# A minibinder against a DUF5071 domain-containing protein

The starting design is a 78-residue minibinder modelled against a DUF5071 domain-containing protein from Eubacteriales.

Target sequence: MADITEIMDMLDWHMSSEIQAEGISLARNIETIIPFIQPLTPKYNKNVWENCAVIISERSDKEIKPHLPKVLEWLQDMNWPGAFCILDRLKNYSDKNSVLSAISICIQKAKDCNDEIWEDNLLTLQRMLL

Starting binder sequence: MKVKYSLEEISPDRSRLLDEDGKVIAYAERKERKDGSLYWVYRFLDESGEVYARYRADSHAELLDYLNARNGKMYPIL

Modelled complex:
Amino acid sequence: MADITEIMDMLDWHMSSEIQAEGISLARNIETIIPFIQPLTPKYNKNVWENCAVIISERSDKEIKPHLPKVLEWLQDMNWPGAFCILDRLKNYSDKNSVLSAISICIQKAKDCNDEIWEDNLLTLQRMLL
Amino acid sequence: MKVKYSLEEISPDRSRLLDEDGKVIAYAERKERKDGSLYWVYRFLDESGEVYARYRADSHAELLDYLNARNGKMYPIL
């Protein structure tokens, strides 16, 4: 069974489409989404985020729920790889109130940091859910 | 289409992104996070000179890798 490091190497957007697809398939055996939430190391950062977002989007609402505020940080920049994938996934979240609660937390964080772009993106998702 | 990009430093905290023809296609501003770490915000210009897209990166190298992977395409501001 491939470990997380082997999977992350395959998720790099410089890899062939076949290798990236195999990495996504193998990622289904990783029990937690934590490694796939916007990894920021010298080796794994935005170069793997598109595929990480796909992996997260395949997971259940239950598995995503404890990480909703961290996942919402992806909306800080809609050009970040995977950002639209995350937006679409959260639009289709069944328990709307859980996402709305996490959005409220993140809106306050955005205001505290004067992050007008993140705040606007969060308000856009909020409107889509109401 | 492969497009070559370069960064021209204006000051330690400001740079210009140029396409292969020397046209300014974005301005970059260095920013600081709460923990003191630094990053860049790139503001991309349309044909009229108006900002239509933004990108946040930790370095110019990350931005250039992104642009090459996206063949220069940016999604407009929501």

The binder lays its fifth strand along a target loop, where the backbones of binder Arg54 and Arg56 hydrogen-bond to target Asp77, Asn79 and Trp80. Arg56 also forms a salt bridge with target Asp115. The binder's first helix meets target Trp13 and Lys46, while its C-terminal loop rests on target Met78, Asn79 and Phe84.

Every structure and binding outcome here is computed, and none is measured. Each candidate is built from and compared with the reference, the best design so far.

## Tyr75→Lys

Tyr75, in the binder's C-terminal loop, lies against target Asn79 and Phe84 and makes a backbone hydrogen bond to Asn79. Introduced into this binder, Tyr75→Lys is a predicted setback for binding. No reliable pose emerges, but a flexible, charged lysine is plausibly a poorer partner for Phe84 than an aromatic ring. The starting design remains the reference.

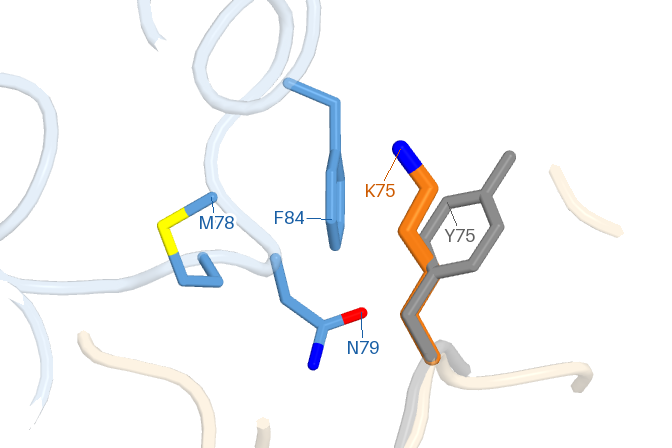
Tyr75→Lys is shown with the old side chain in gray, the new one in orange, and target Met78, Asn79 and Phe84 in blue. Dashes in these pictures mark polar contacts in a single prediction; some don't hold up in repeat predictions, and the text doesn't count them.

## Tyr66→Thr

From the binder's first helix, Tyr66 contacts target Trp13, Asn79 and Pro81, hydrogen-bonding to both the backbone and side chain of Asn79. The Tyr66→Thr variant is predicted to be a much stronger binder than the reference.

Threonine keeps only the Trp13 contact, and binder Arg70 takes over the hydrogen bonding to Asn79. Removing the bulky ring probably gives the arginine access to the target loop, so a residue that touches less can serve the interface better. Thr66 is carried forward.

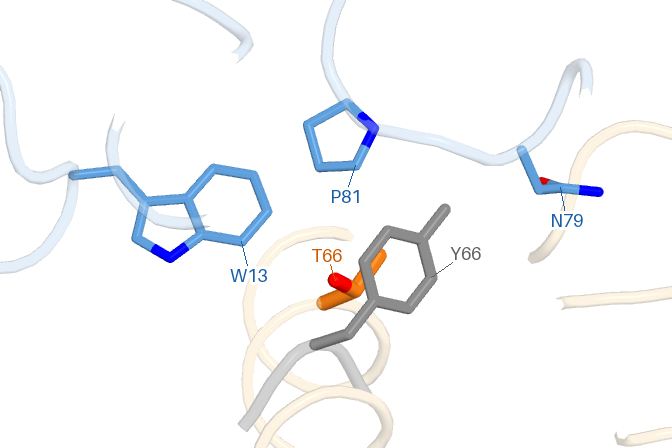
Tyr66→Thr is shown beside target Trp13, Asn79 and Pro81.

## Tyr75→Ser and Leu78→Tyr

Both replacements fall in the binder's C-terminal loop, where Tyr75 meets target Asn79 and Phe84, and Leu78 meets target Met78, Phe84 and Thr124. Together they greatly weaken predicted binding. The candidate cannot be placed with confidence. Disrupted packing around Phe84 is a possible cause, though the two effects cannot be separated. Neither replacement is kept.

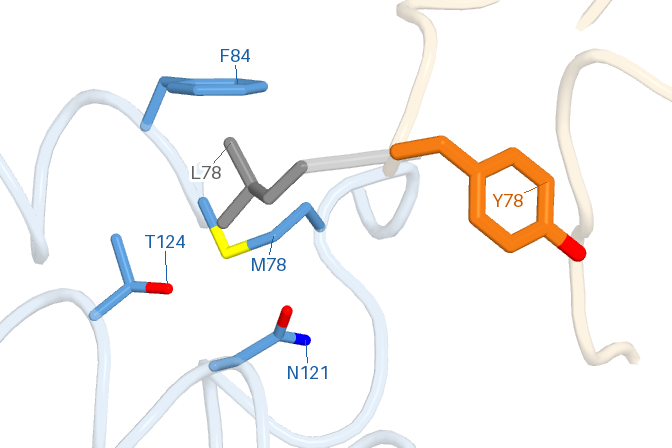
Leu78→Tyr is laid onto the earlier design's pose near target Met78, Phe84, Asn121 and Thr124.

## Arg56→Phe and Asp65→Leu

Binder Arg56 engages target Gln76, Asp77 and Trp80 and pairs with Asp115, whereas binder Asp65, on the helix, only grazes target Trp13, His14 and Asn47. Benchmarked against the reference, this double variant ranks far lower for predicted binding. Its pose is uncertain. Phenylalanine cannot form the salt bridge, but the loss of Asp65 may also matter. The reference stands.

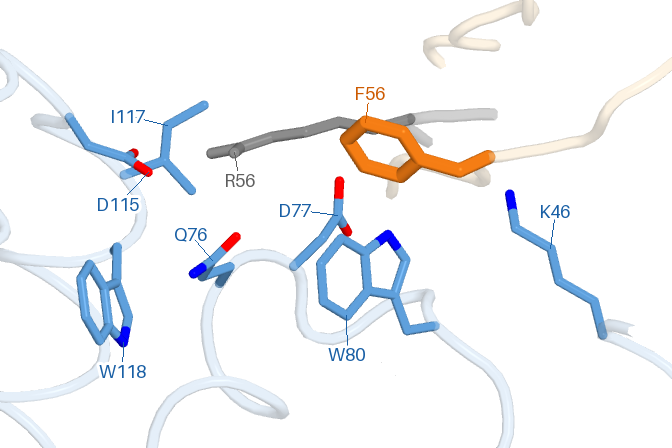
Arg56→Phe is shown among target residues including Gln76, Asp77, Trp80 and Asp115.

## Ala69→Val and Ile77→Trp

Ala69 on the binder's helix touches target Trp13, and Ile77 in its terminal loop has no consistent target partner. With both replaced, predicted affinity is higher than that of the reference.

Val69 stays on Trp13. Binder Trp77 covers target Met78, Phe84 and Thr124 and hydrogen-bonds to Asn121, while binder Leu78 gives up Met78 and Phe84. Either larger side chain could help by burying more nonpolar surface, so neither earns sole credit. Both enter the reference.

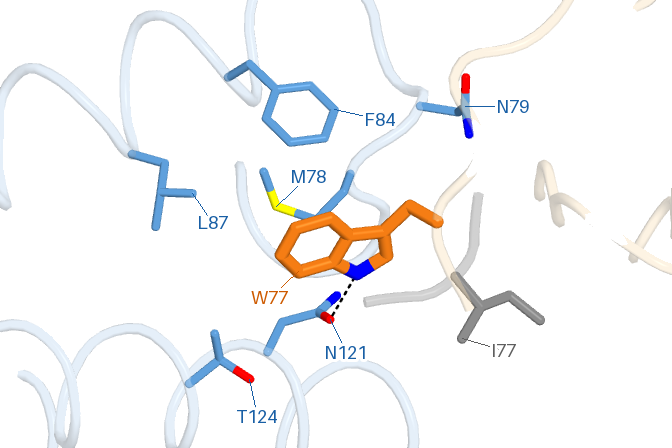
Ile77→Trp is shown with target Met78, Asn79, Phe84, Leu87, Asn121 and Thr124.

## Glu62→Asp and Met74→Ile

Glu62 on the binder's helix forms a salt bridge with target Lys46, and Met74 in its terminal loop leans on target Asn79. The prediction is that this pair of replacements strengthens binding.

Local contacts do not explain the gain: Asp62 touches Lys46 without the salt bridge, and Ile74 hardly reaches Asn79. Elsewhere, binder Arg54 gains a salt bridge to target Asp115, and both Arg54 and Arg56 gain hydrogen bonds to target Gln76. These may outweigh the losses, which include hydrogen bonds from binder Lys34 and Arg70.

Both replacements are kept. In this new reference, binder Trp77 lies on target Ile117, and binder Leu78 is back against target Met78 and Phe84.

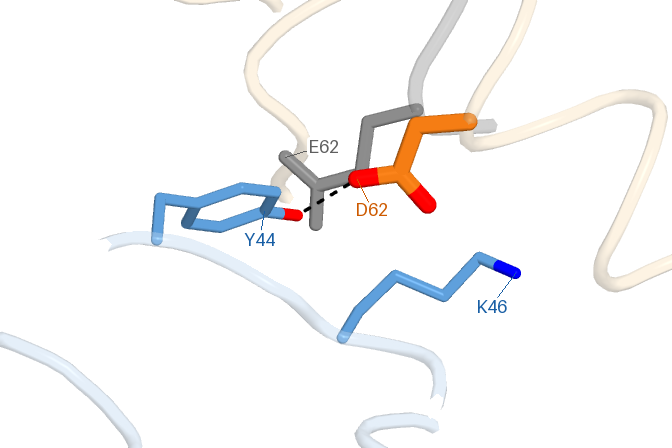
Glu62→Asp is shown beside target Tyr44 and Lys46.

## Tyr55→Phe and Ile74→Leu

Tyr55, on the binder's fifth strand, rests against target Asn79 and Trp80, while binder Ile74 only brushes Asn79. Introduced together, these replacements are a large setback for predicted binding. With no dependable pose, the effect of the missing hydroxyl cannot be told from that of the shifted branch point. The reference is unchanged.

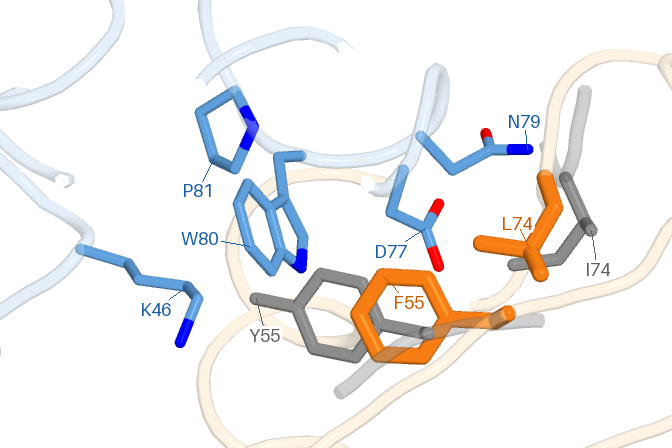
Tyr55→Phe and Ile74→Leu are shown with target Lys46, Asp77, Asn79, Trp80 and Pro81.

## Thr66→Phe and Leu78→Ile

Binder Thr66 touches target Trp13, and binder Leu78 occupies a patch formed by target Met78, Phe84, Leu87, Asn121 and Thr124. This candidate is modelled as a much weaker binder than the reference.

Phe66 contacts target Asn79 and Pro81, as tyrosine did, and Ile78 makes no lasting contact. Binder Arg54 also loses its bonds to target Gln76 and Asp115. Renewed bulk at position 66 and a poorer fit at 78 could each contribute. Neither is retained.

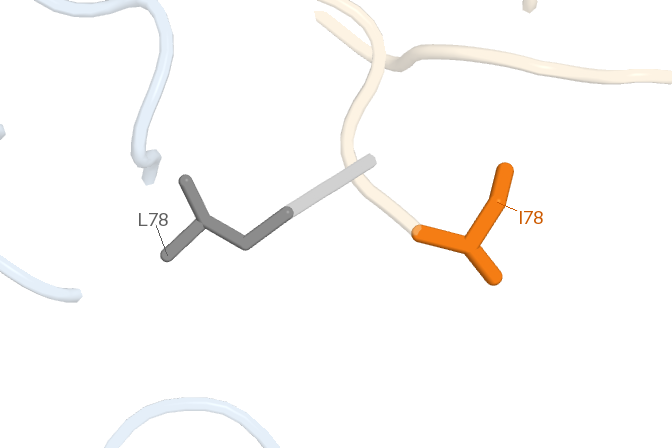
Leu78→Ile is shown with the old binder laid onto the new pose and no target residue close enough to draw.

## Arg56→Leu

Binder Arg56 hydrogen-bonds to target Gln76, lies on Trp80 and pairs with Asp115, while its backbone bonds to Asp77 and Trp80. Arg56→Leu sharply weakens computed binding to the target.

Leucine preserves those backbone bonds and the Trp80 packing but loses the Gln76 bond and the salt bridge. Although contacts also change in the binder's terminal loop, this suggests that the charged tip of arginine matters beyond the backbone pairing. Arg56 stays.

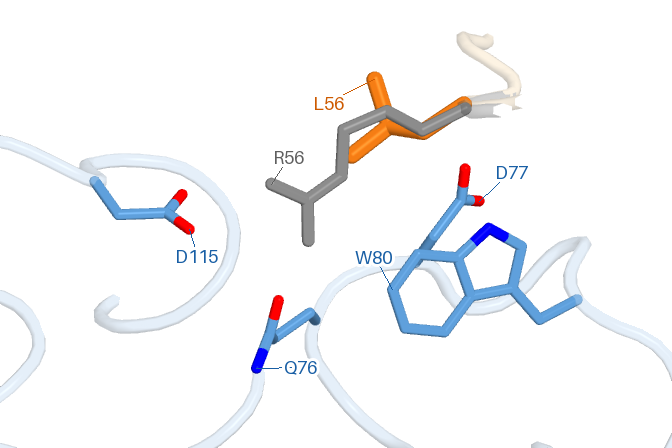
Arg56→Leu is shown with target Gln76, Asp77, Trp80 and Asp115.

## Ala57→Leu

Ala57 sits on the binder's fifth strand without persistent target contact. Against the reference, the Ala57→Leu variant ranks far lower for predicted binding. It has no trustworthy pose, and contacts offer no explanation. A larger side chain might disturb the binder's own packing beside Arg56. Alanine is retained.

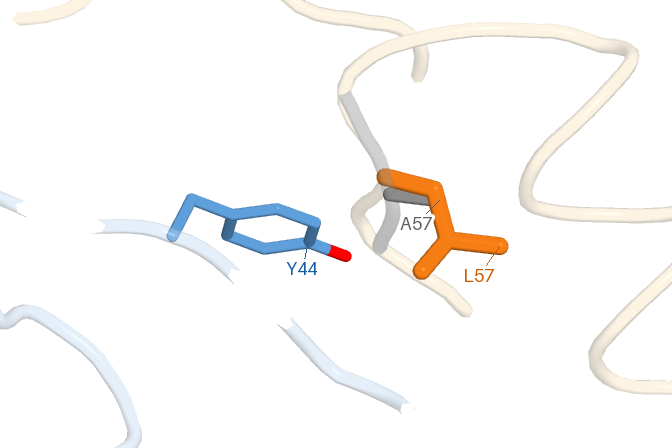
Ala57→Leu is laid onto the earlier design's pose near target Tyr44.

## Ile74→Leu

Binder Ile74, which scarcely touches target Asn79, is now replaced alone. The variant's predicted affinity is far lower than that of the reference.

Leucine does settle against Asn79, but the pose shifts, and binder Arg54 and Arg56 lose hydrogen bonds to target Gln76. Arg54 also loses its salt bridge to target Asp115. Side-chain shape here appears to influence how the whole binder sits. This replacement could also account for the earlier loss alongside Tyr55→Phe, leaving the value of that hydroxyl unknown. Ile74 stays.

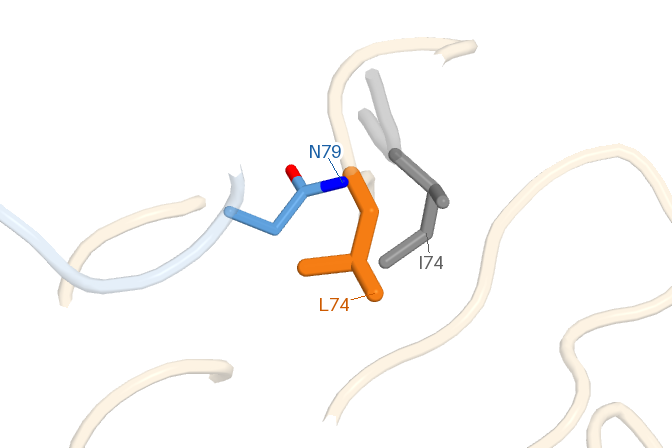
Ile74→Leu is shown beside target Asn79.

## Asp58→Gly and Tyr75→Gln

Asp58, in a binder loop, touches target Tyr44, and binder Tyr75 contacts target Asn79 and Phe84. The expectation from modelling is that these replacements greatly weaken binding.

Gly58 loses Tyr44, while Gln75 keeps the backbone bond to Asn79 and the Phe84 contact but no longer packs against Asn79. Binder Arg54 again loses target Gln76 and Asp115. Added flexibility or the missing ring may loosen the fit. Neither replacement is adopted.

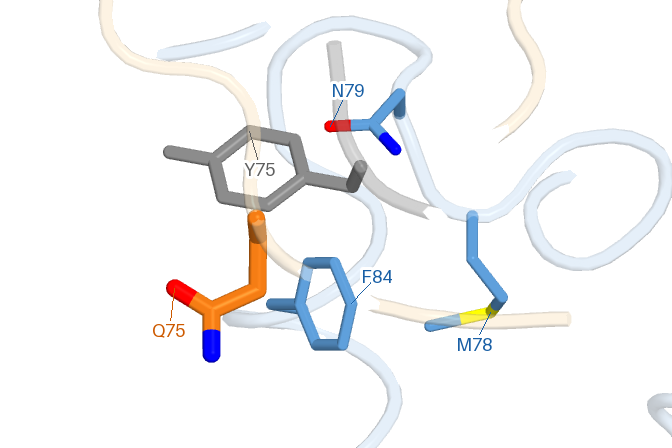
Tyr75→Gln is shown with target Met78, Asn79 and Phe84.

## Arg54→Met and Tyr55→Lys

Binder Arg54 bonds to target Gln76, Asn79 and Asp115 and lies against Ile117, and its neighbor Tyr55 covers target Asn79 and Trp80. Introduced into this binder, the pair is a major predicted setback. No convincing pose results. Methionine cannot supply the salt bridge and lysine lacks an aromatic face, so either could be responsible. The reference holds.

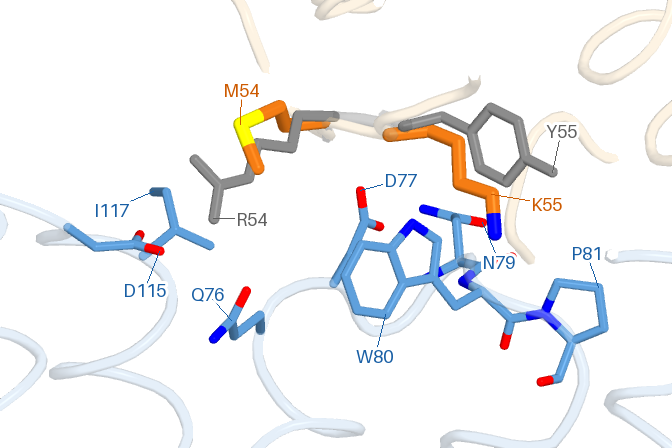
Arg54→Met and Tyr55→Lys are laid onto the earlier design's pose near target residues including Gln76, Asn79, Trp80 and Asp115.

## Arg56→Gln and Ile74→Tyr

This candidate alters binder Arg56, a partner of target Gln76, Trp80 and Asp115, and binder Ile74, at the fringe of target Asn79. It is predicted to be a far weaker binder than the reference. Its placement is unresolved, but lost charge at 56 and altered shape at 74 would both agree with the single replacements at those positions. Neither is kept.

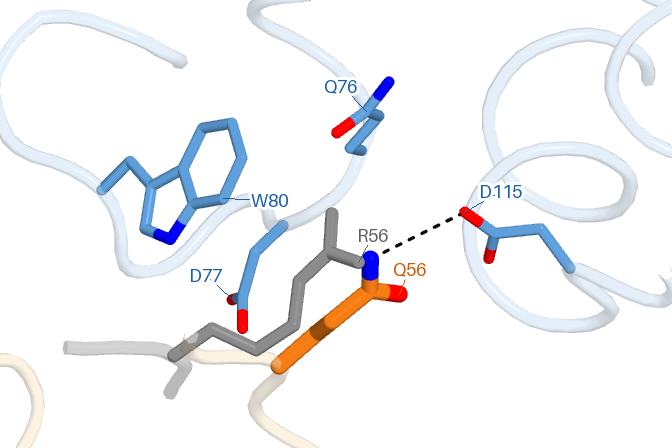
Arg56→Gln is shown with target Gln76, Asp77, Trp80 and Asp115.

## Arg70→Ser

Arg70 reaches from the binder's helix to hydrogen-bond with the backbone of target Asn79. Arg70→Ser severely weakens predicted binding. Although no pose is reliable, serine is presumably too short to span the gap. This supports the idea that Tyr66→Thr helps by admitting Arg70, which remains in the reference.

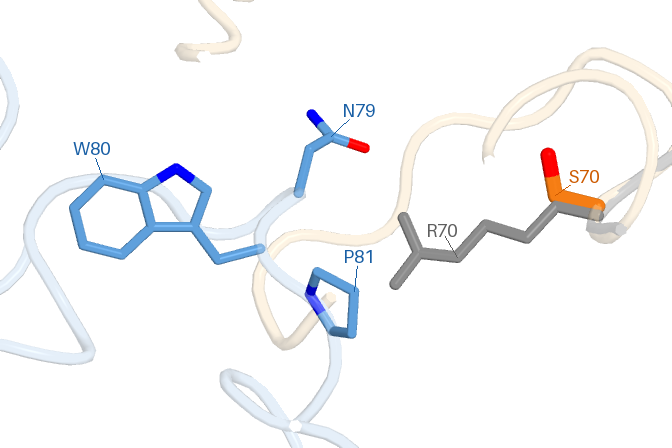
Arg70→Ser is laid onto the earlier design's pose near target Asn79, Trp80 and Pro81.

## Tyr55→Val and Leu78→His

Binder Tyr55 lies on target Asn79 and Trp80, and binder Leu78 on the patch around target Met78, Phe84 and Leu87. Compared with the reference, this variant ranks much lower for computed binding. The complex is poorly defined. Valine offers less surface and histidine brings polarity to a largely nonpolar patch, and either may be costly. Both are set aside.

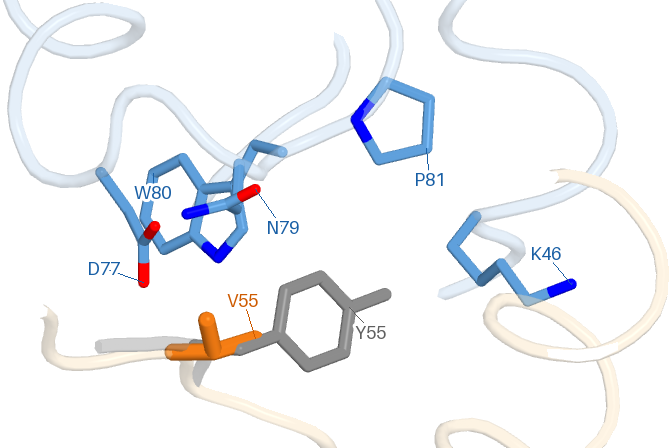
Tyr55→Val is laid onto the earlier design's pose near target Lys46, Asp77, Asn79, Trp80 and Pro81.

## Ala53→Ser and Leu78→Asp

Ala53, on the binder's fifth strand, just skims target Asn79, while binder Leu78 covers the patch around target Phe84. Predicted affinity for this variant is far below that of the reference.

Ser53 gains a hydrogen bond to Asn79, but Asp78 leaves the patch and binder Arg54 loses its salt bridge. The cost of burying a carboxylate among nonpolar groups is a likely factor, though serine is not tested alone. The reference is unchanged.

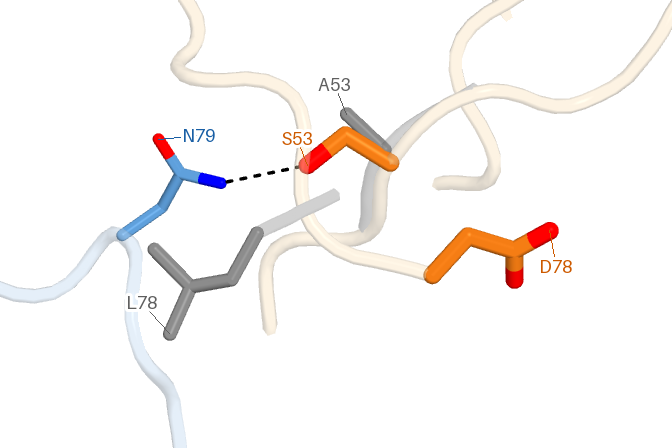
Leu78→Asp and Ala53→Ser are shown with target Asn79, the old binder laid onto the new pose.

## Leu78→Tyr

Here the only residue replaced is binder Leu78, which contacts target Met78, Phe84, Leu87, Asn121 and Thr124. The prediction is that Leu78→Tyr greatly weakens binding. No secure pose shows why, but the longer, rigid ring with its polar tip may not fit where leucine does. Leucine is retained.

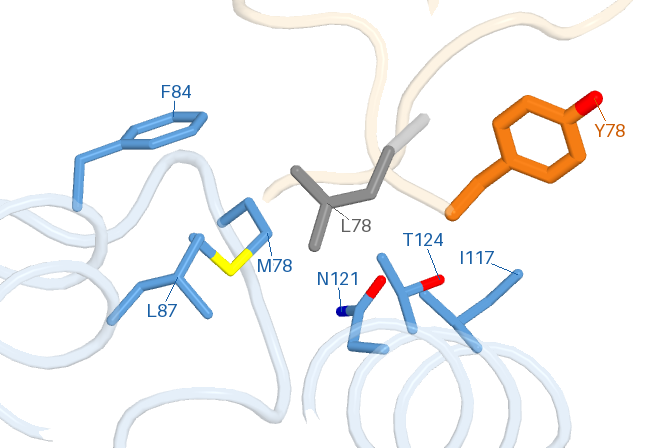
Leu78→Tyr is laid onto the earlier design's pose among target Met78, Phe84, Leu87, Ile117, Asn121 and Thr124.

## Arg56→Ser and Leu78→Thr

Binder Arg56 engages target Gln76, Trp80 and Asp115, and binder Leu78 sits against the patch around target Phe84. Introduced together, the two replacements are a large setback for modelled binding.

The pose shifts. Ser56 keeps the backbone bonds and adds a hydrogen bond to target Asp77, but both salt bridges to Asp115 disappear, and Thr78 finds no stable partner. Small polar side chains seem unable to supply the lost charge and packing, though their separate effects are unknown. Neither is carried forward.

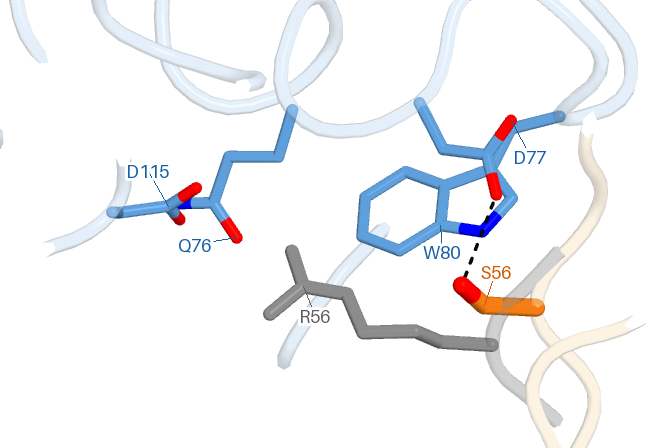
Arg56→Ser is shown with target Gln76, Asp77, Trp80 and Asp115.

## The resulting design

The best design carries Glu62→Asp, Tyr66→Thr, Ala69→Val, Met74→Ile and Ile77→Trp. It ranks far above the start for predicted binding, and its interface is modelled with confidence.

Final binder sequence: MKVKYSLEEISPDRSRLLDEDGKVIAYAERKERKDGSLYWVYRFLDESGEVYARYRADSHADLLDTLNVRNGKIYPWL

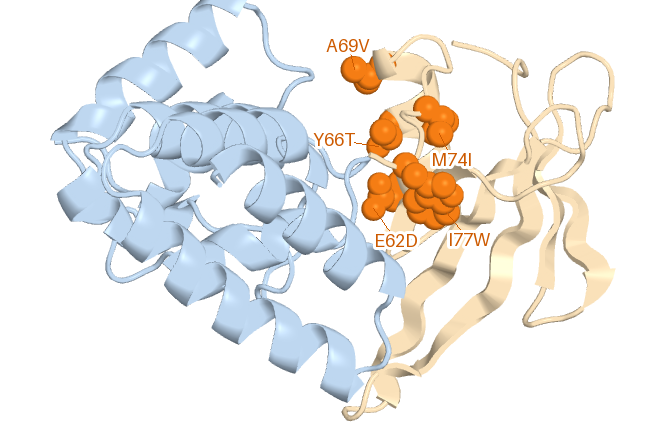
The final complex shows the target in pale blue and the binder in pale orange, with side chains that differ from the start as orange spheres.

## What this target wants from a binder

The predictions favor a strand whose backbone bonds to the target loop from Asp77 to Trp80. On that strand, binder Arg54 and Arg56 supply positive charge for target Asp115 and hydrogen bonds for Gln76, with the ring of binder Tyr55 against target Asn79 and Trp80. Of these three, only Arg56 is tested alone.

On the binder's helix, they favor a small residue such as threonine at 66 and a long hydrogen-bond donor, arginine, at 70 to reach target Asn79. Binder Thr66 and Val69 rest on target Trp13, while binder Asp65 bonds to target Trp13, His14 and Lys46. In the binder's terminal loop, they favor isoleucine at 74, tyrosine at 75 and leucine at 78, the last fitted to target Met78, Phe84 and Leu87. Binder Val69 and Trp77 are supported only as a pair, and Asp62 only alongside Ile74.

The predictions argue against removing the interface arginines, adding bulk at binder positions 57 or 66, putting lysine at 75, or placing polar or aromatic residues at 78. Even an exchange as conservative as isoleucine to leucine at 74 carries a large predicted cost, so a position with little target contact is not necessarily free to vary.